# Mutating a minibinder against acylphosphatase

The target is acylphosphatase from Alphaproteobacteria: MISDITTFSIEVKGRVQGVGYRAWVEKTAKNFDLVGWVMNCEDKSVRIKISGKKKNIKMFLIECYKGPIFSNVQDVKANETSFKKFKGFEIRF

The starting design is a 65-residue minibinder: MEESEEIKLKLELAAAIKQFRKAKKTKNPKKIKIYGKLIKIFGFELFEFLLNKNGGSFHFKIFDQ

Backbone model:
Amino acid sequence: MISDITTFSIEVKGRVQGVGYRAWVEKTAKNFDLVGWVMNCEDKSVRIKISGKKKNIKMFLIECYKGPIFSNVQDVKANETSFKKFKGFEIRF
Amino acid sequence: MEESEEIKLKLELAAAIKQFRKAKKTKNPKKIKIYGKLIKIFGFELFEFLLNKNGGSFHFKIFDQ
């Protein structure tokens, strides 16, 4: 088996800006050995792009509903895309 | 997965998430741990199914009230 490495694009809606969600995402992604980025969007959503083992991405998607104590995640959309390589995980502004 | 099992998992996962949020608001660490674990259990089975069903994409929305 060569590799099960893939890339997902994720959109998170709810009370997810101004509550430490991006920092929580960064910590969580690193715990699952995922690389990519997270950013706040003008429509108040959070966008995430991550690459790594598909098994770990699936666990990360589940964790997205938890978030830090003052967050309230209401909606997560995710889709697999063509693989994209990233050097680490960053918070984009 | 049968349709009835998918609906049951969606209901169970949504309920676990709602209880997890309640536990966070009341700062009850025992309940946070319990419902956090249930989210993981129900979510793993459901999200695997949804991703396979929808060709690598999924959408799961939590309705409050």

The site spans a target helix carrying K58, L61, I62, Y65 and K66, the following loop, and a strand running from N72 to E80, with target F8 nearby. The binder lays two helices against this surface and pairs its own strand with the target's through backbone hydrogen bonds. Every structure here is computed, and every gain, loss or tie is an estimate rather than a measurement.

## 1. S57M and I62S

What happens when S57M and I62S change both ends of the binder's strand?

Result: Predicted affinity falls. Binder M57 only grazes target N79, where serine rested. Binder S62 adds hydrogen bonds to the backbone of target V73 and Q74 but gives up isoleucine's contact with target Y65. Lost packing may outweigh the new bonds, though either mutation could be responsible.

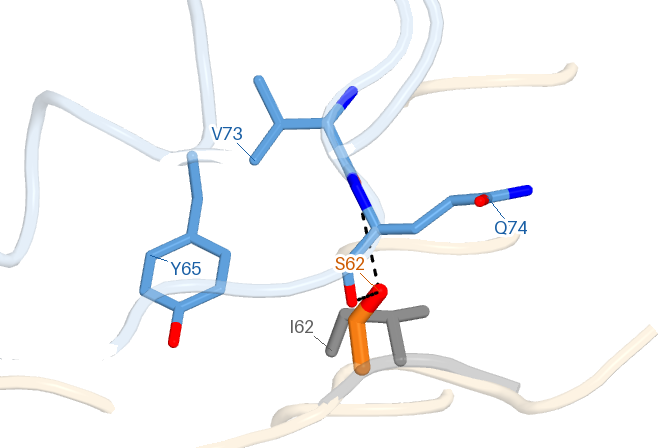
I62S beside target Y65, V73 and Q74, with the old side chain gray, the new one orange and target residues blue. Each close-up shows one of several predicted models, with close polar atoms joined by dashes; the text counts only contacts that most of the models share.

## 2. P29K

How does P29K, in the binder's second helix, affect the prediction?

Result: Predicted affinity is about the same, and the mutation is not kept. Neither proline nor lysine makes lasting contact with the target, which probably explains the indifference.

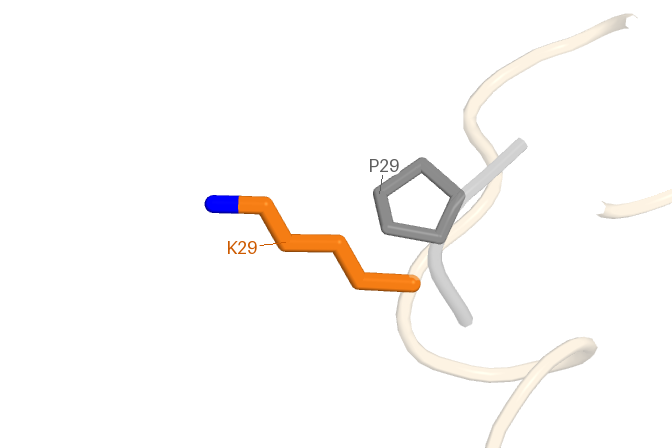
P29K, with no target residue near enough to draw.

## 3. G43H

What follows when G43H adds a side chain to the second helix?

Result: The variant is predicted to bind far worse. Glycine just brushes target I62, whereas histidine presses against target L61, I62 and Y65. Other contacts rearrange, with binder K24 leaving target I69 and binder I39 leaving target K66. The ring may wedge into a tight space and shift the binder.

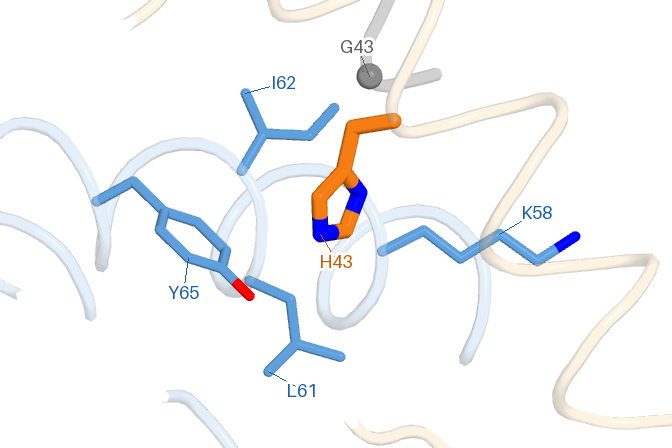
G43H with target K58, L61, I62 and Y65.

## 4. I62N

How does the binder's strand respond to I62N alone?

Result: Predicted affinity falls sharply. Asparagine keeps the backbone hydrogen bond with target Q74 but loses the contact with target Y65, and binder R21 loses its bond to the backbone of target V73. A polar amide seems a poor substitute for a hydrophobic side chain beside the tyrosine ring.

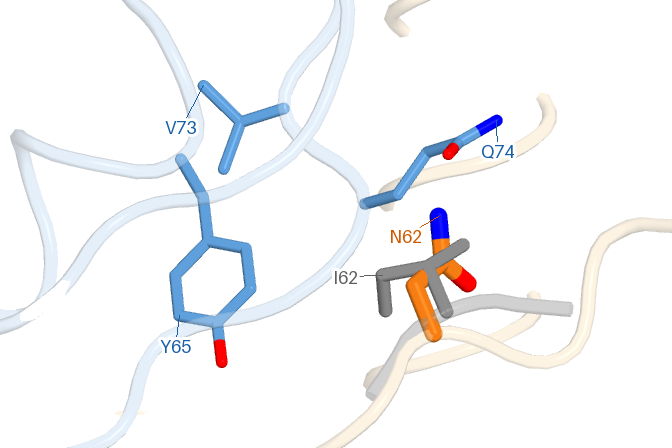
I62N with target Y65, V73 and Q74.

## 5. F47Y and F60L

What do F47Y in the second helix and F60L in the strand do together?

Result: The calculation strongly disfavors the pair. Binder Y47 still touches target L61, I62 and Y65 and adds a hydrogen bond to the L61 backbone. Binder L60 retains phenylalanine's contacts, while binder F58 stops packing against target A78. Burying a hydroxyl may be costly, but this variant cannot separate the two mutations.

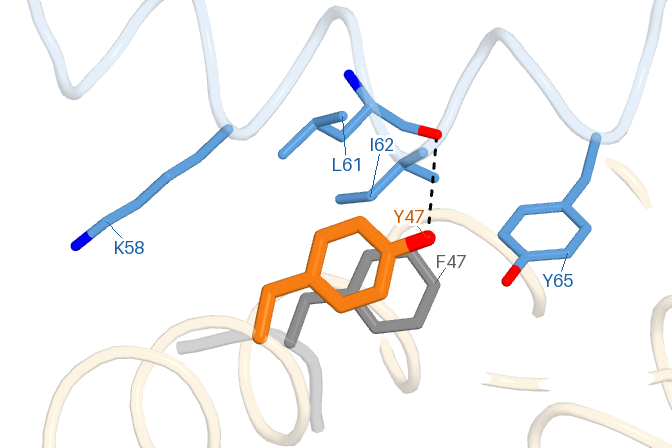
F47Y with target K58, L61, I62 and Y65.

## 6. K24I

Does removing a charge from the first helix with K24I matter?

Result: The prediction hardly moves, so lysine stays. Isoleucine still leans on target I69 but cannot make lysine's hydrogen bond to the backbone of target P68, suggesting that this bond contributes little.

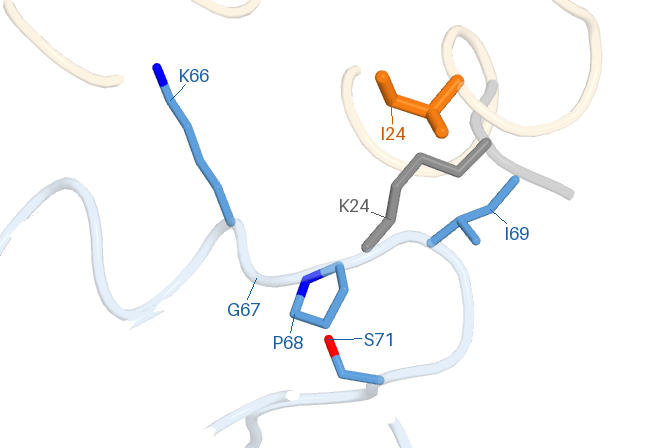
K24I with target K66, G67, P68, I69 and S71.

## 7. G56A

What is the effect of G56A, in the loop before the binder's strand?

Result: The variant is predicted to bind worse. Alanine keeps the backbone hydrogen bond with target E80 and also packs against it, so the contacts do not explain the loss. The loop may need a backbone shape that alanine adopts less readily.

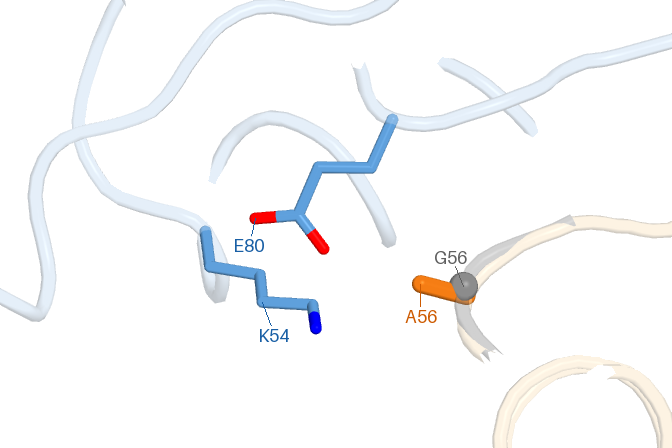
G56A with target K54 and E80.

## 8. R21N and F60A

What comes of shortening side chains in the first helix and the strand, with R21N and F60A?

Result: There is a large fall in predicted affinity. Binder N21 loses arginine's hydrogen bonds to target N72 and the V73 backbone. Binder A60 keeps its backbone bonds but no longer packs against target Y65. Both side chains appear too short for their partners, and their shares of the loss are unknown.

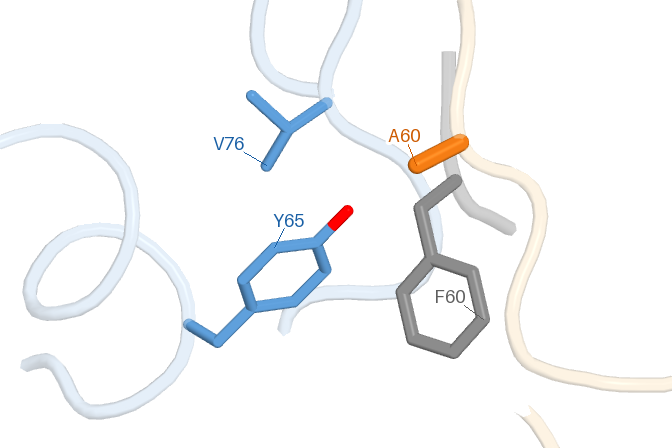
F60A with target Y65 and V76.

## 9. F20Y and F60I

How do F20Y in the first helix and F60I in the strand fare?

Result: The calculation disfavors them, leaving the starting design as the best so far. Binder Y20 still lies against target K66, and binder I60 preserves the contacts with target Y65 and V76. These contacts reveal neither the cause nor the mutation responsible.

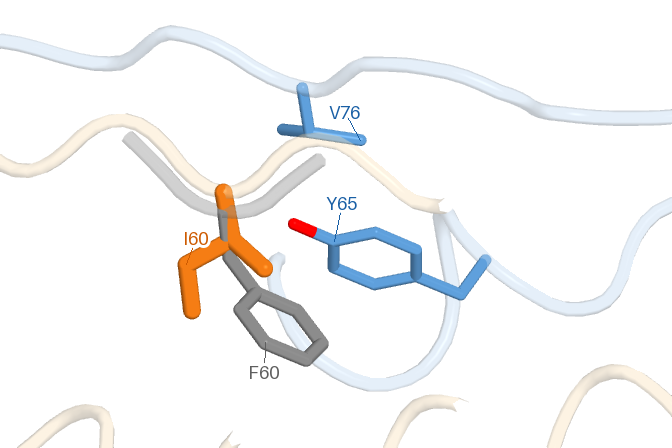
F60I with target Y65 and V76.

## 10. L13M and F47V

What happens with L13M in the first helix and F47V in the second?

Result: Predicted affinity rises, and both mutations are carried forward. Binder L13 has no stable target contact, but the longer, flexible methionine reaches target Y65. Binder V47 touches target K58, giving up phenylalanine's contacts with target L61, I62 and Y65. The gain could reflect new packing on the tyrosine, relief of crowding between the helices, or both.

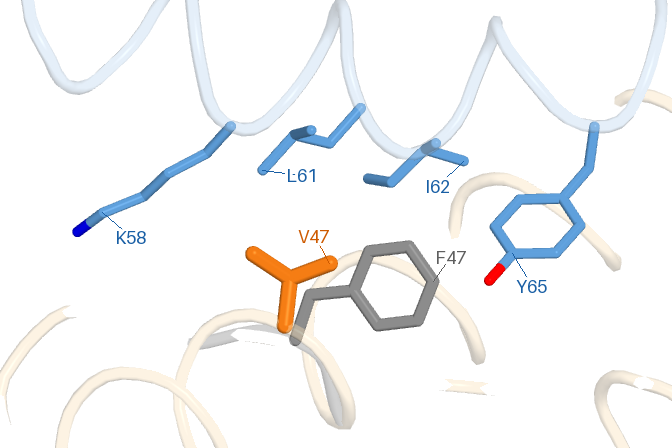
F47V with target K58, L61, I62 and Y65.

## 11. L51H and K61A

On this new background, what do L51H in the second helix and K61A in the strand do?

Result: The variant is predicted to bind much worse. Binder H51 stays against target F8 and K58 and adds hydrogen bonds to target K58 and E80. Binder A61 still touches target D75. A polar ring may suit target F8 poorly, or the positive charge near the aspartate may be missed.

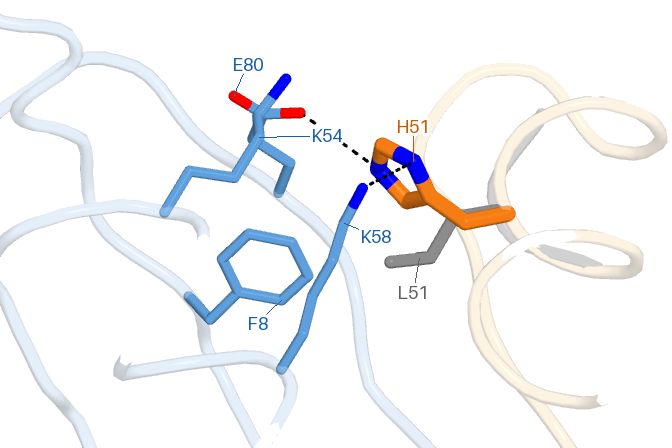
L51H with target F8, K54, K58 and E80.

## 12. G56N

How does the binder's loop take to G56N?

Result: Predicted affinity is essentially level, and glycine stays. Asparagine retains the backbone bond with target E80 and adds hydrogen bonds to target K54 and E80, while binder S57 loses one to target N79. Asparagine adopts glycine-like backbone shapes more readily than alanine does, which may be why it is tolerated.

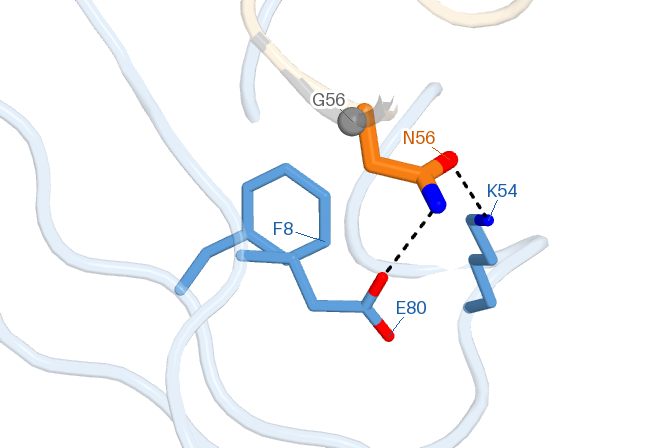
G56N with target F8, K54 and E80.

## 13. I39L and F60K

What follows from pairing I39L in the second helix with F60K in the strand?

Result: The pair is heavily disfavored, and the calculation cannot place the variant reliably, so its contacts are unknown. In the best design so far, binder I39 rests on target K66 and binder F60 on target Y65. Putting a charge into the packing around the tyrosine is a plausible cause, though I39L may contribute.

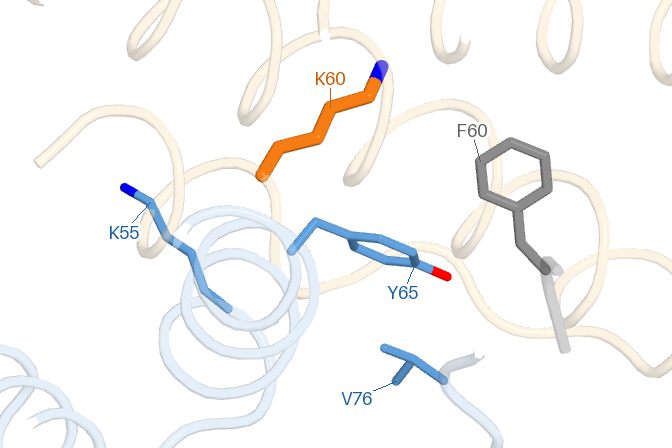
F60K, laid onto the earlier design's pose, with target K55, Y65 and V76.

## 14. K40T

What does K40T do in the second helix?

Result: The variant is predicted to bind better and becomes the best design so far. Lysine only skims target I62 and E63, whereas threonine hydrogen-bonds to target K66. Binder K24 also gains hydrogen bonds to target S71, and binder F44 meets target M59. A short, neutral side chain may ease repulsion from target K66 and let the helices settle.

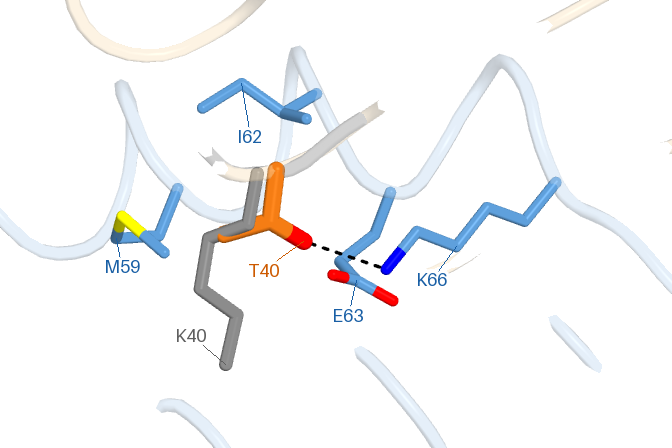
K40T with target M59, I62, E63 and K66.

## 15. L51W

What is the effect of a larger side chain in the second helix, through L51W?

Result: Predicted affinity falls, so leucine stays. Tryptophan keeps the contacts with target F8 and K58 and adds target K54 and L61, but binder F44 parts from target M59. The bulky ring may displace the helix at a cost that its extra contacts do not repay.

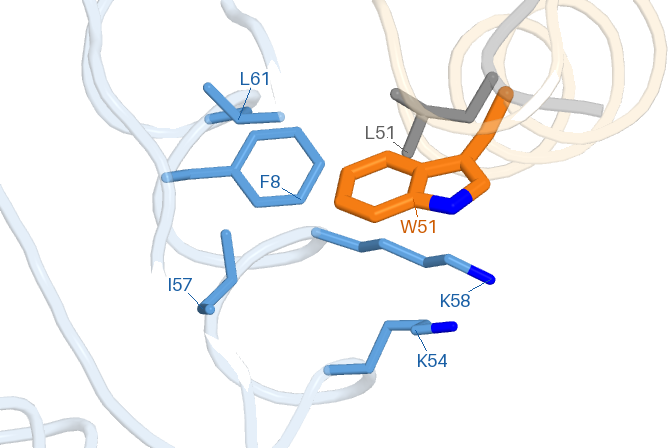
L51W with target F8, K54, I57, K58 and L61.

## 16. F60L

What does F60L do by itself in the strand?

Result: The variant is predicted to bind about as well, and phenylalanine is retained. Leucine preserves the packing on target Y65 and the backbone's hydrogen bonds to target Y65 and V76. This points to F47Y as the likelier problem in variant 5, although the background has since changed.

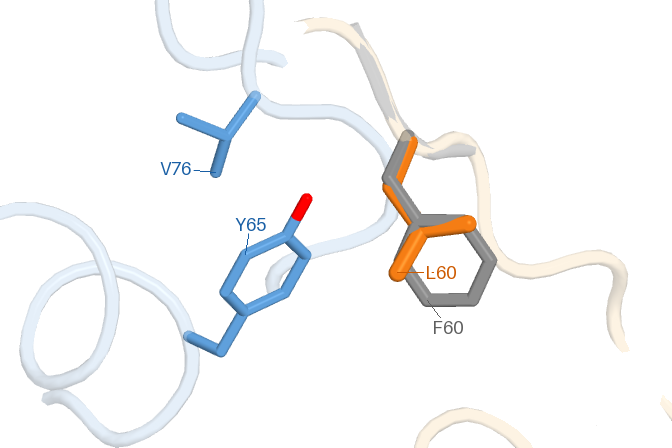
F60L with target Y65 and V76.

## The final design

The best design overall is variant 14, which carries L13M, F47V and K40T. It is predicted to bind far better than the starting design, with a confidently modelled interface.

Its sequence is: MEESEEIKLKLEMAAAIKQFRKAKKTKNPKKIKIYGKLITIFGFELVEFLLNKNGGSFHFKIFDQ

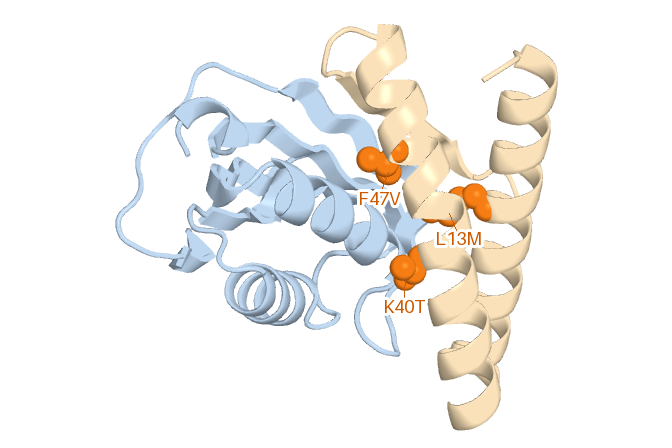
The whole final complex, with the target pale blue, the binder pale orange and the side chains that differ from the start as orange spheres.

## What does this target want from a binder?

The predictions favor a binder strand whose backbone pairs with target Q74, V76 and A78, together with hydrophobic side chains around target Y65. Binder M13, I17, F58, F60 and I62 supply that cover. Binder position 60 accepts phenylalanine or leucine, while alanine, isoleucine and lysine appear only in disfavored double mutants. At binder position 62, isoleucine is favored over the polar residues tried.

Along the target helix, the calculation prefers modest side chains: threonine at binder position 40 to meet target K66, glycine at 43, and leucine at 51 against target F8 and K58. Valine at binder position 47 is favored in combination with methionine at 13. In the binder's loop, position 56 takes glycine or asparagine better than alanine. Binder R21 hydrogen-bonds to target N72, and binder E48 forms a salt bridge with target K58, though neither is tested alone.

The predictions argue against bulky rings at binder positions 43 and 51, and against polar or charged replacements in the packing around target Y65. Extra contacts alone are a poor guide, since several variants gain hydrogen bonds or packing and still lose predicted affinity.